# Antibody Fv variants against acyl carrier protein

Target, a bacterial acyl carrier protein: MNFEDVKKIIVDTLGCDEDKVTENASLTEDLEADSLDLVELHMALEDAIGTKIPDEVIAKLDTVGKVVAYLKENKVA

Starting Fv, numbered sequentially along each chain: VH: QVQLVQSGAEVKKPGSSVKVSCKASGYTFTDYYMHWVRQAPGQGLEWMGIIEPKRGTAYYNQRFKGRVTITADESTSTAYMELSSLRSEDTAVYYCARQSKDRYGFDYWGQGTLVTVSS VL: DIVMTQTPLSLSVTPGQPASISCRSSQSLRDKDGDNLVHWYLQKPGQSPQLLIYKASNRFSGVPDRFSGSGSGTDFTLKISRVEAEDVGVYYCMQTRYMPDTFGQGTKLEIK

Computed backbone of the complex, before any changes:
């Protein structure tokens, strides 16, 4: 998965401004995700890579760039 | 009629675990999030975590991480909260509460389950 | 964690008189859609909490119109225009803008 694929998932899930989705953007501060947004994004990311993402891992993925890096390493087939 | 019915009161020893159930009826179980909230005697409310019951995706309050597990069984419309390594300060009433995906507050709550941890 | 501070912690009200409870958050609770993700609950003695107001100002179904909520950002208020005997209990504000969800410490309302 590349940055643009992940950006589309984030925009579709959070309903945030596309131009705010940058590598260093904070999901909560810059993209303004709330508690339910984070749950929904977690599920959308799992769908995209075909496997579960452990709670302790997802909690550390607090920027777009960290999400992209994780998905590149963990996409199933 | 929306109803959340929880399992009965429990008395536990320190170091043990407890699993509280919350059976939902009167609505489509998988259309709503389920939360767990506890209240120590004479104290305020403390959020424990959330589950999306169709996928089983759960998030926890970090202060309980490693001790709380929240699960759901779609076939029985039942959510569960398990708290391990119990301490006396875990003595509380434990509530399940549902939330719509439209971000309304927690609109219906279970009756509460008293868990007493005593040595 | 977001701190929710309620004032007063206790109030005693003559029936038929108004009551007002304040809730302040340590950060803005406004989301990207302009909604303030603050909700108000009443816990009557011996009962589970019940939802009164969601998103700062919207009454939940079946809640009497004497209950109203207002505020924005960090400063929120629950008002009861005419307190009745069944309004006795502890009132909590809760925020759902940031994980973990957090509650105020509660405001006990009693009848004089």
């Amino acid at each position: 998965m590349n940055f643009e694929d992940v950006k589309k998932i984030i925009v579709d899930t959070l309903g945030c401004d596309e131009d705010k989705v940058t590598e260093n953007a904070s999901l909560t501060e810059d993209l303004e995700a709330d508690s339910l947004d984070l749950v929904e994004l977690h599920m959308a990311l799992e769908d995209a890579i075909g496997t579960k993402i452990p709670d302790e891992v997802i909690a550390k993925l607090d920027t777009v760039g960290k999400v992209v890096a994780y998905l590149k390493e963990n996409k199933v087939a | 009629q929306v109803q959340l019915v929880q399992s009965g009161a429990e008395v536990k020893k320190p170091g043990s675990s407890v699993k509280v159930s919350c059976k939902a009826s009167g609505y489509t179980f998988t259309d709503y999030y389920m939360h767990w909230v506890r209240q120590a005697p004479g104290q305020g409310l403390e959020w424990m975590g959330i589950i999306e019951p169709k996928r089983g995706t759960a998030y926890y309050n970090q202060r309980f991480k490693g001790r709380v597990t929240i699960t759901a069984d779609e076939s029985t419309s039942t959510a569960y909260m398990e708290l391990s390594s119990l301490r006396s300060e875990d003595t509380a009433v434990y509530y399940c509460a549902r939330q719509s995906k439209d971000r309304y507050g927690f609109d219906y709550w279970g009756q509460g389950t008293l868990v007493t941890v005593s040595s | 964690d977001i701190v929710m501070t309620q004032t007063p912690l206790s109030l005693s009200v003559t029936p038929g008189q108004p009551a007002s409870i304040s809730c302040r958050s340590s950060q803005s609770l406004r989301d990207k859609d302009g909604d303030n993700l603050v909700h108000w609950y009443l816990q009557k003695p011996g009962q589970s909490p019940q939802l009164l107001i969601y998103k700062a100002s919207n009454r939940f179904s079946g809640v009497p119109d004497r209950f109203s909520g207002s505020g924005s950002g960090t400063d929120f208020t629950l008002k009861i225009s005419r307190v009745e005997a069944e309004d006795v209990g502890v009132y909590y504000c809760m925020q759902t803008r940031y994980m973990p969800d957090t509650f105020g410490q509660g405001t006990k309302l009693e009848i004089k």

Nothing was measured at the bench; all structures and effects on binding were computed predictions.

## 1. Heavy Glu52Asp and Arg55Gly

Heavy Glu52 lay against target Val39 and Met43. Heavy Arg55 touched target Met43, hydrogen-bonded to its backbone, and formed salt bridges with target Glu46 and Asp47. With Glu52Asp and Arg55Gly, the binder was predicted to hold the target less firmly than its parent, the starting Fv. No reliable pose emerged. A shorter reach or a more flexible loop may have been responsible.

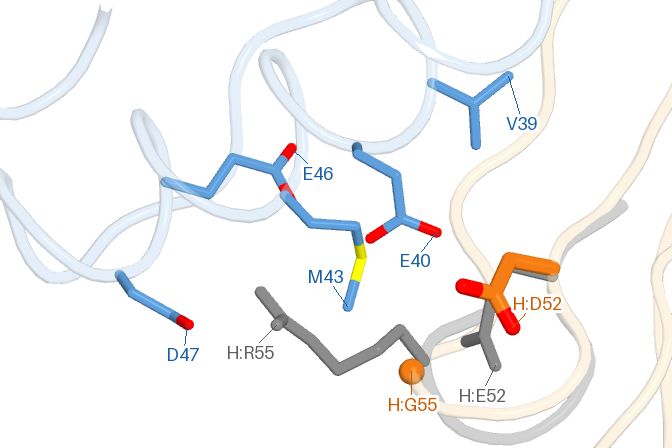
Heavy Glu52Asp and Arg55Gly, old side chains gray and new ones orange, with target Val39, Met43, Glu46 and Asp47 in blue. Dashes in these pictures mark polar contacts in a single prediction; some don't hold up in repeat predictions, and the text doesn't count them.

## 2. Heavy Ala58Asp and light Arg97Glu

Heavy Ala58 grazed target Asp55, while light Arg97 rested on target Glu32 and hydrogen-bonded to its backbone. The replacements were predicted to leave the binder far less able to bind, and were dropped. The complex could not be modelled confidently. Both put a carboxylate near an acidic target residue, so repulsion was plausible at either site.

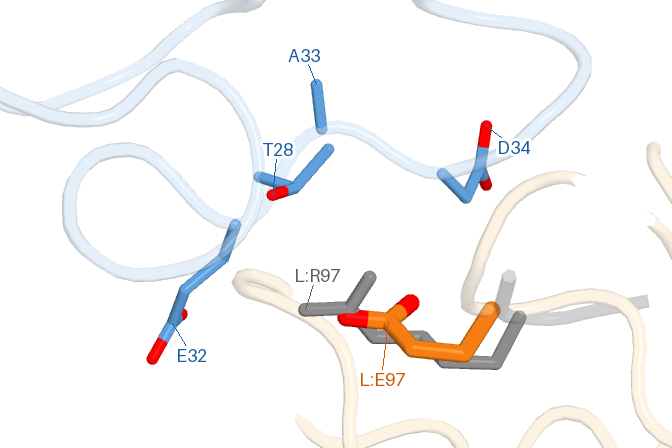
Light Arg97Glu with target Thr28, Glu32, Ala33 and Asp34.

## 3. Heavy Tyr33Phe and Arg55Ser

Heavy Tyr33 covered target Leu36 and Val39 and hydrogen-bonded to target Glu40; heavy Arg55 engaged target Met43, Glu46 and Asp47. The mutant was expected to bind about as well as the parent, which was kept. Heavy Phe33 and Ser55 preserved the packing but lost the hydrogen bonds and salt bridges, suggesting that these polar links contributed little on balance.

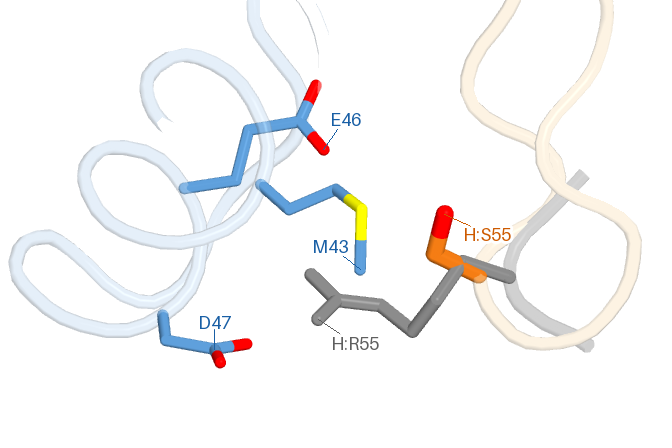
Heavy Arg55Ser with target Met43, Glu46 and Asp47.

## 4. Heavy Arg103His

In CDR-H3, heavy Arg103 formed salt bridges with target Asp34 and Asp37 and leaned on target Leu36. The mutant's computed grip was about the same as before, so the parent stayed. Heavy His103 made no lasting contact, while light Arg97 gained a hydrogen bond to the backbone of target Thr28. The salt bridges may have only just repaid the cost of removing water from their charges.

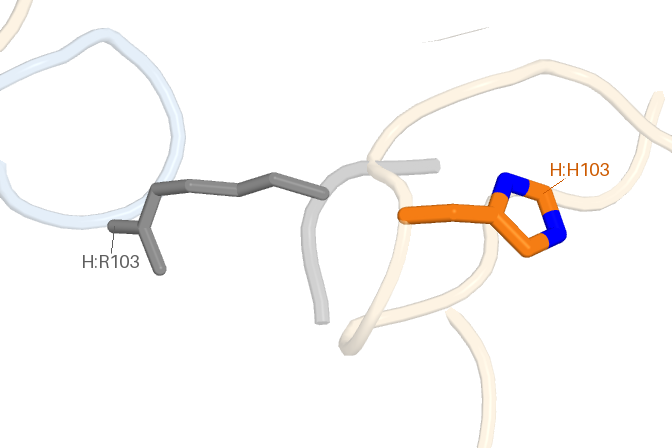
Heavy Arg103His, with the parent overlaid on the new pose and no target residue near enough to draw.

## 5. Heavy Tyr33Leu

The ring of heavy Tyr33, in CDR-H1, sat on target Leu36 and Val39, and its hydroxyl reached target Glu40. With Tyr33Leu, the binder held the target less firmly in the prediction, and the replacement was discarded. Its pose was uncertain. Since phenylalanine had been tolerated in mutant 3, this hydrophobic patch probably preferred a flat aromatic ring to a branched chain.

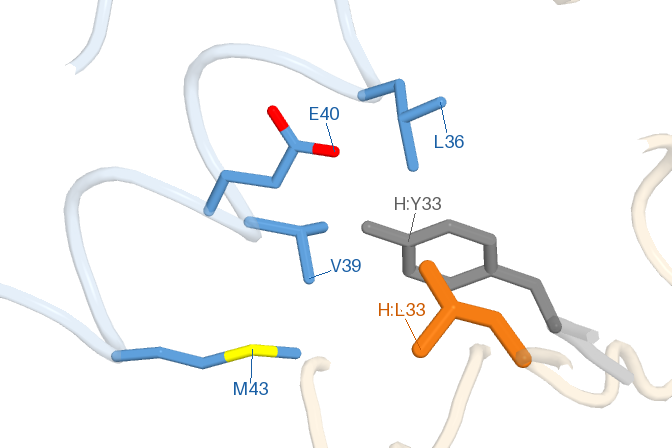
Heavy Tyr33Leu with target Leu36, Val39, Glu40 and Met43.

## 6. Heavy Arg55Ile

Heavy Arg55, in CDR-H2, contacted target Met43 and paired with target Glu46 and Asp47. Arg55Ile was predicted to leave the binder about as able to bind, and was not adopted. Isoleucine kept only the packing against target Met43, and light Tyr98 gained a hydrogen bond to target Glu29. The positive charge at heavy 55 appeared dispensable.

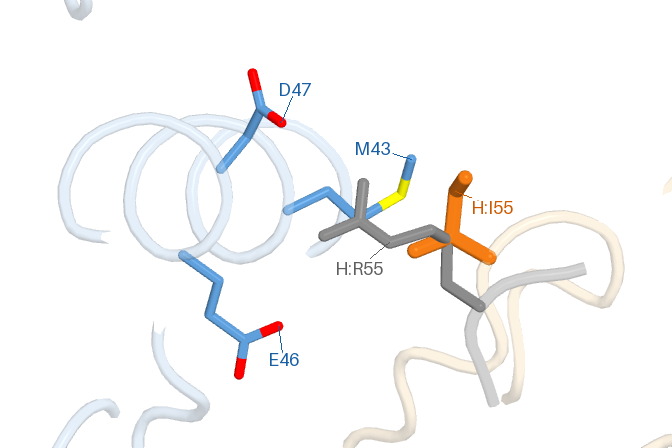
Heavy Arg55Ile with target Met43, Glu46 and Asp47.

## 7. Heavy Arg55Trp and Arg103Ile

Both arginines formed salt bridges, heavy Arg55 with target Glu46 and Asp47, and heavy Arg103 with target Asp34 and Asp37. The mutant was expected to bind roughly as tightly as the parent, which was retained. Heavy Trp55 lay on target Met43, and its backbone hydrogen-bonded to target Lys52. Heavy Ile103 found no steady partner, but neighbouring Tyr104 picked up target Asp34 and Leu36, perhaps compensating.

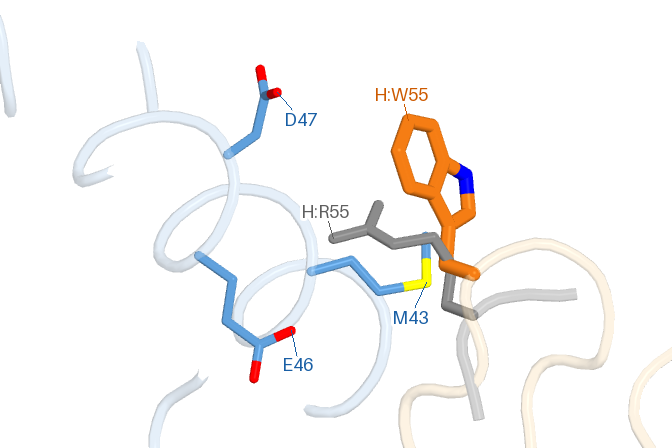
Heavy Arg55Trp with target Met43, Glu46 and Asp47.

## 8. Heavy Ala58Thr and light Tyr98Glu

Heavy Ala58 and light Tyr98 made only glancing contact, with target Asp55 and Thr28 respectively. The mutant's predicted grip was tighter than before, and it became the parent. Heavy Thr58 hydrogen-bonded to target Asp55, whereas light Glu98 merely brushed target Ser35. Offering a hydroxyl to a carboxylate seemed the likelier source of the gain, although neither replacement was tried alone.

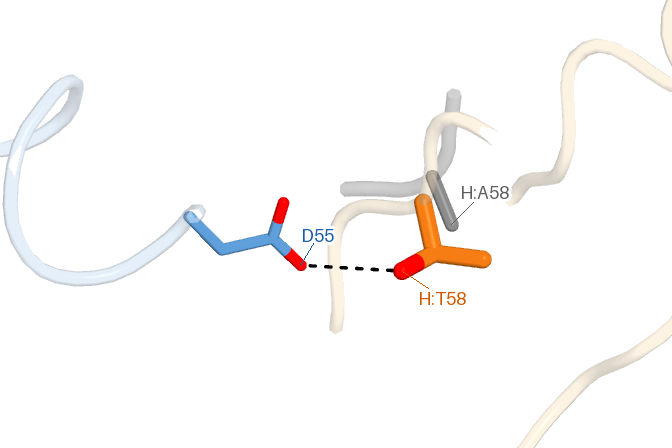
Heavy Ala58Thr with target Asp55.

## 9. Light Arg97Ser and Asp101Ser

In this parent's CDR-L3, light Arg97 lay along target Asp34 and hydrogen-bonded to the backbones of target Ala33 and Ser35. Light Asp101 scarcely reached that serine. With both replacements, the binder was predicted to hold the target far less firmly, and neither was kept. Light Ser97 retained only the main-chain bond to target Ser35, and light Ser101 had no stable contact. Losing arginine beside an acidic loop would also fit mutant 2, but both mutants carried a second replacement.

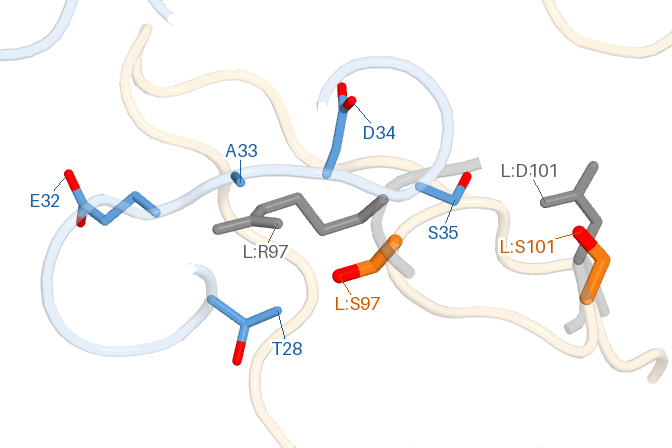
Light Arg97Ser and Asp101Ser with target Thr28, Glu32, Ala33, Asp34 and Ser35.

## 10. Light Lys32Phe

Light Lys32, in CDR-L1, formed a salt bridge with target Asp37, touched target Glu32 and hydrogen-bonded to the backbone of target Leu14. Lys32Phe was computed to leave the binder much less able to bind, and was rejected. No trustworthy pose was obtained. A bulky, uncharged ring presumably could not satisfy the oxygens that had surrounded the lysine's amino group.

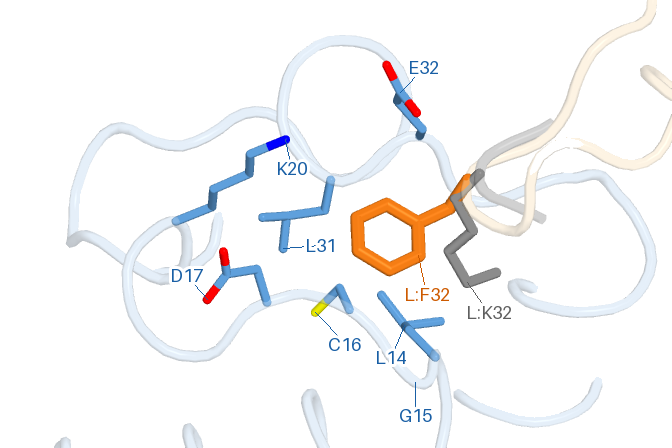
Light Lys32Phe with target Leu14, Gly15, Leu31 and Glu32.

## 11. Light Asp31Ser

Light Asp31, in CDR-L1, held its negative charge close to that of target Asp34. The Asp31Ser mutant was expected to bind more tightly than the parent, and took its place. Serine made only faint contact with target Asp34, so the gain probably came from relieving repulsion.

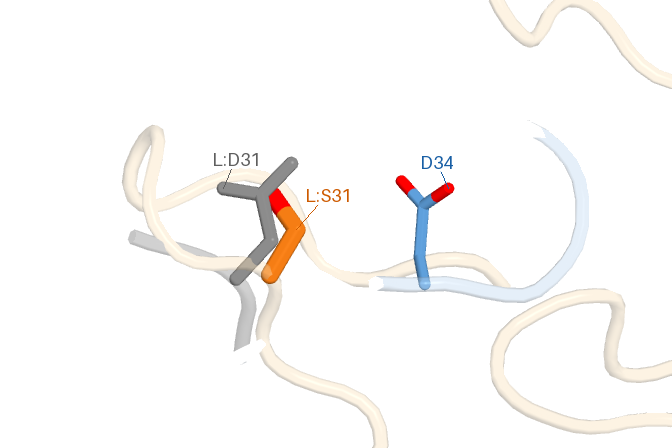
Light Asp31Ser with target Asp34.

## 12. Heavy Arg55Ala and light Glu98Tyr

Heavy Arg55 now contacted target Met43 and Lys52 and formed a salt bridge with target Asp47; light Glu98 skimmed target Ser35. The mutant's modelled grip was tighter than before, and both replacements were carried forward. Heavy Ala55 still touched target Met43, and the restored light Tyr98 packed against and hydrogen-bonded to target Glu29. Heavy Ile50, Thr58 and Tyr59 gained contacts with target Val39, His42 and Leu38, respectively. Better seating of CDR-H2, exchanging an acid for tyrosine near target Glu29, or both may have helped.

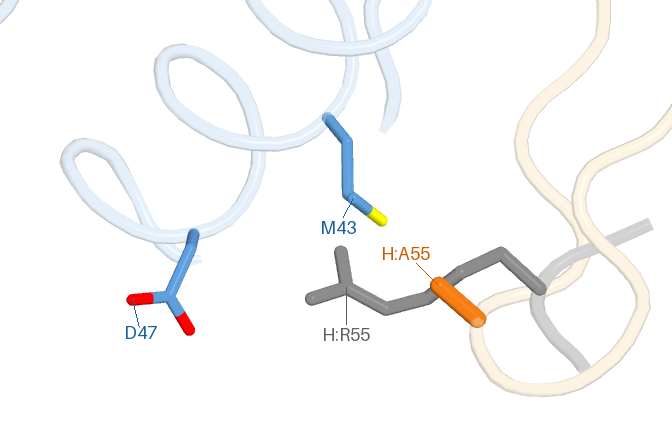
Heavy Arg55Ala with target Met43 and Asp47.

## 13. Heavy Thr57Val

Heavy Thr57, in CDR-H2, rested against target His42 and Met43. With Thr57Val, the modelled binder held the target less firmly, so threonine stayed. Valine touched the same residues, but the hydrogen bond from the heavy Thr58 backbone to target His42 disappeared, as did contacts elsewhere with target Ser35 and Ala59. Trading a hydroxyl for a methyl may have shifted the loop.

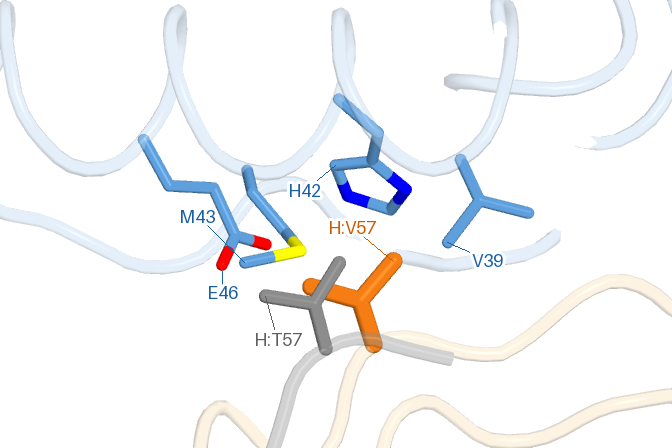
Heavy Thr57Val with target Val39, His42, Met43 and Glu46.

## 14. Light Met99Tyr

Light Met99, in CDR-L3, sat against target Ser35. Met99Tyr was predicted to leave the binder far less able to bind, and was set aside. Tyrosine touched target Ser35 and Val39 and hydrogen-bonded to the serine's backbone, while light Thr96 lost its bond to that backbone. The rigid ring may have crowded the site, though the contacts did not explain so large a loss.

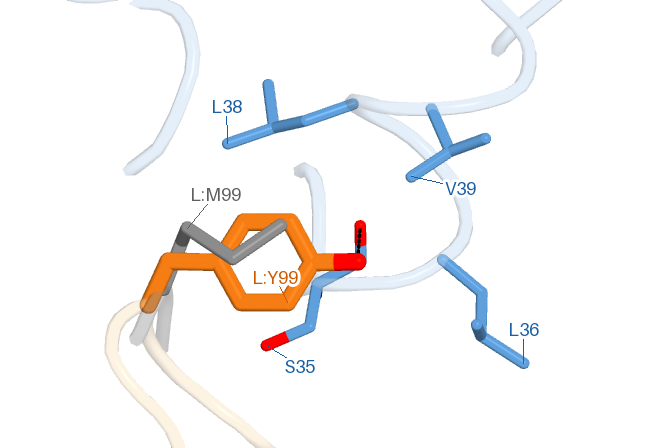
Light Met99Tyr with target Ser35, Leu36, Leu38 and Val39.

## 15. Heavy Ala55Leu and light Thr96Glu

Heavy Ala55 touched target Met43, and light Thr96 hydrogen-bonded through its backbone to target Ser35. The mutant was expected to bind less tightly than the parent, and was dropped. Both new residues preserved those contacts, but heavy Gln99 lost touch with target Leu36. Added negative charge near an acidic target was a plausible cause, though the larger leucine could not be excluded.

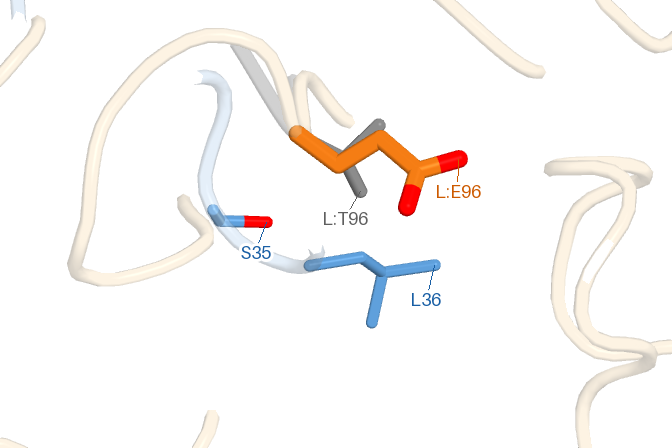
Light Thr96Glu with target Ser35 and Leu36.

## 16. Heavy Tyr59Lys and light Leu37Phe

Heavy Tyr59 covered target Leu38, Val39 and Ile58, and light Leu37 met target Asp34. The mutant's predicted grip was looser than before, and the parent stood. Heavy Lys59 gained a hydrogen bond to target His42 and a salt bridge with target Asp55, but kept only Val39 of that hydrophobic cluster. Light Phe37 hardly touched target Asp34. Packing lost through either replacement probably outweighed the new polar links.

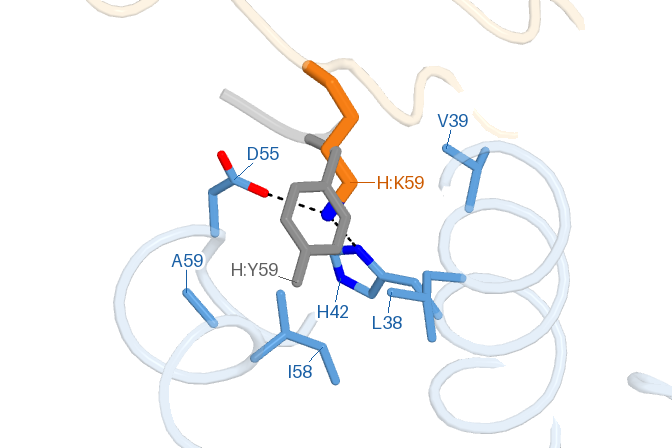
Heavy Tyr59Lys with target Leu38, Val39, His42, Asp55 and Ile58.

## Final design and the target's preferences

Mutant 12 was the best overall, with far better predicted binding than the starting Fv. It differed by heavy Arg55Ala, heavy Ala58Thr and light Asp31Ser, light 98 having returned to tyrosine.

Final sequence: VH: QVQLVQSGAEVKKPGSSVKVSCKASGYTFTDYYMHWVRQAPGQGLEWMGIIEPKAGTTYYNQRFKGRVTITADESTSTAYMELSSLRSEDTAVYYCARQSKDRYGFDYWGQGTLVTVSS VL: DIVMTQTPLSLSVTPGQPASISCRSSQSLRSKDGDNLVHWYLQKPGQSPQLLIYKASNRFSGVPDRFSGSGSGTDFTLKISRVEAEDVGVYYCMQTRYMPDTFGQGTKLEIK

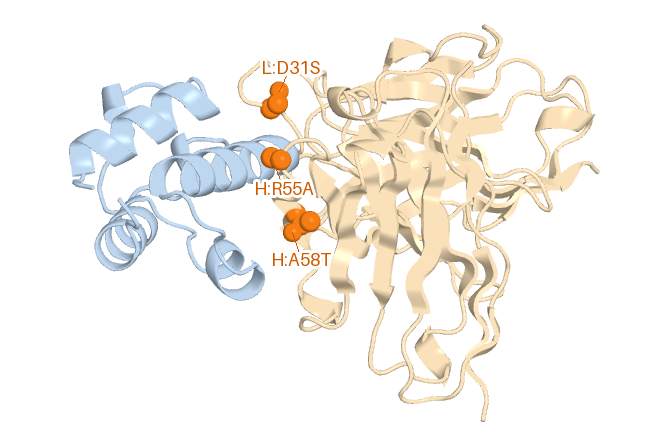
The final complex, with the target pale blue, the binder pale orange and side chains that differ from the start as orange spheres.

On the heavy chain, the predictions favored covering the target's hydrophobic helical surface: an aromatic ring at heavy 33 over target Leu36, and probably tyrosine at heavy 59 over target Leu38, Val39 and Ile58. Threonine suited heavy 57, beside target His42 and Met43, and apparently heavy 58, where it hydrogen-bonded to target Asp55. Alanine sufficed at heavy 55, and the salt bridges from heavy 55 and 103 could be given up at little predicted cost.

On the light chain, the predictions favored positive charge facing the target's acidic stretch from Glu32 to Asp37, supplied by lysine at light 32 and, judging from paired replacements, arginine at light 97. They also favored neutral serine at light 31 and flexible methionine at light 99, against target Ser35. Tyrosine at light 98 fitted beside target Glu29.

The predictions argued against placing acids close to the target's own, putting bulky rings at light 32 or 99, and giving up aromatic packing, even when the replacement added a hydrogen bond or salt bridge.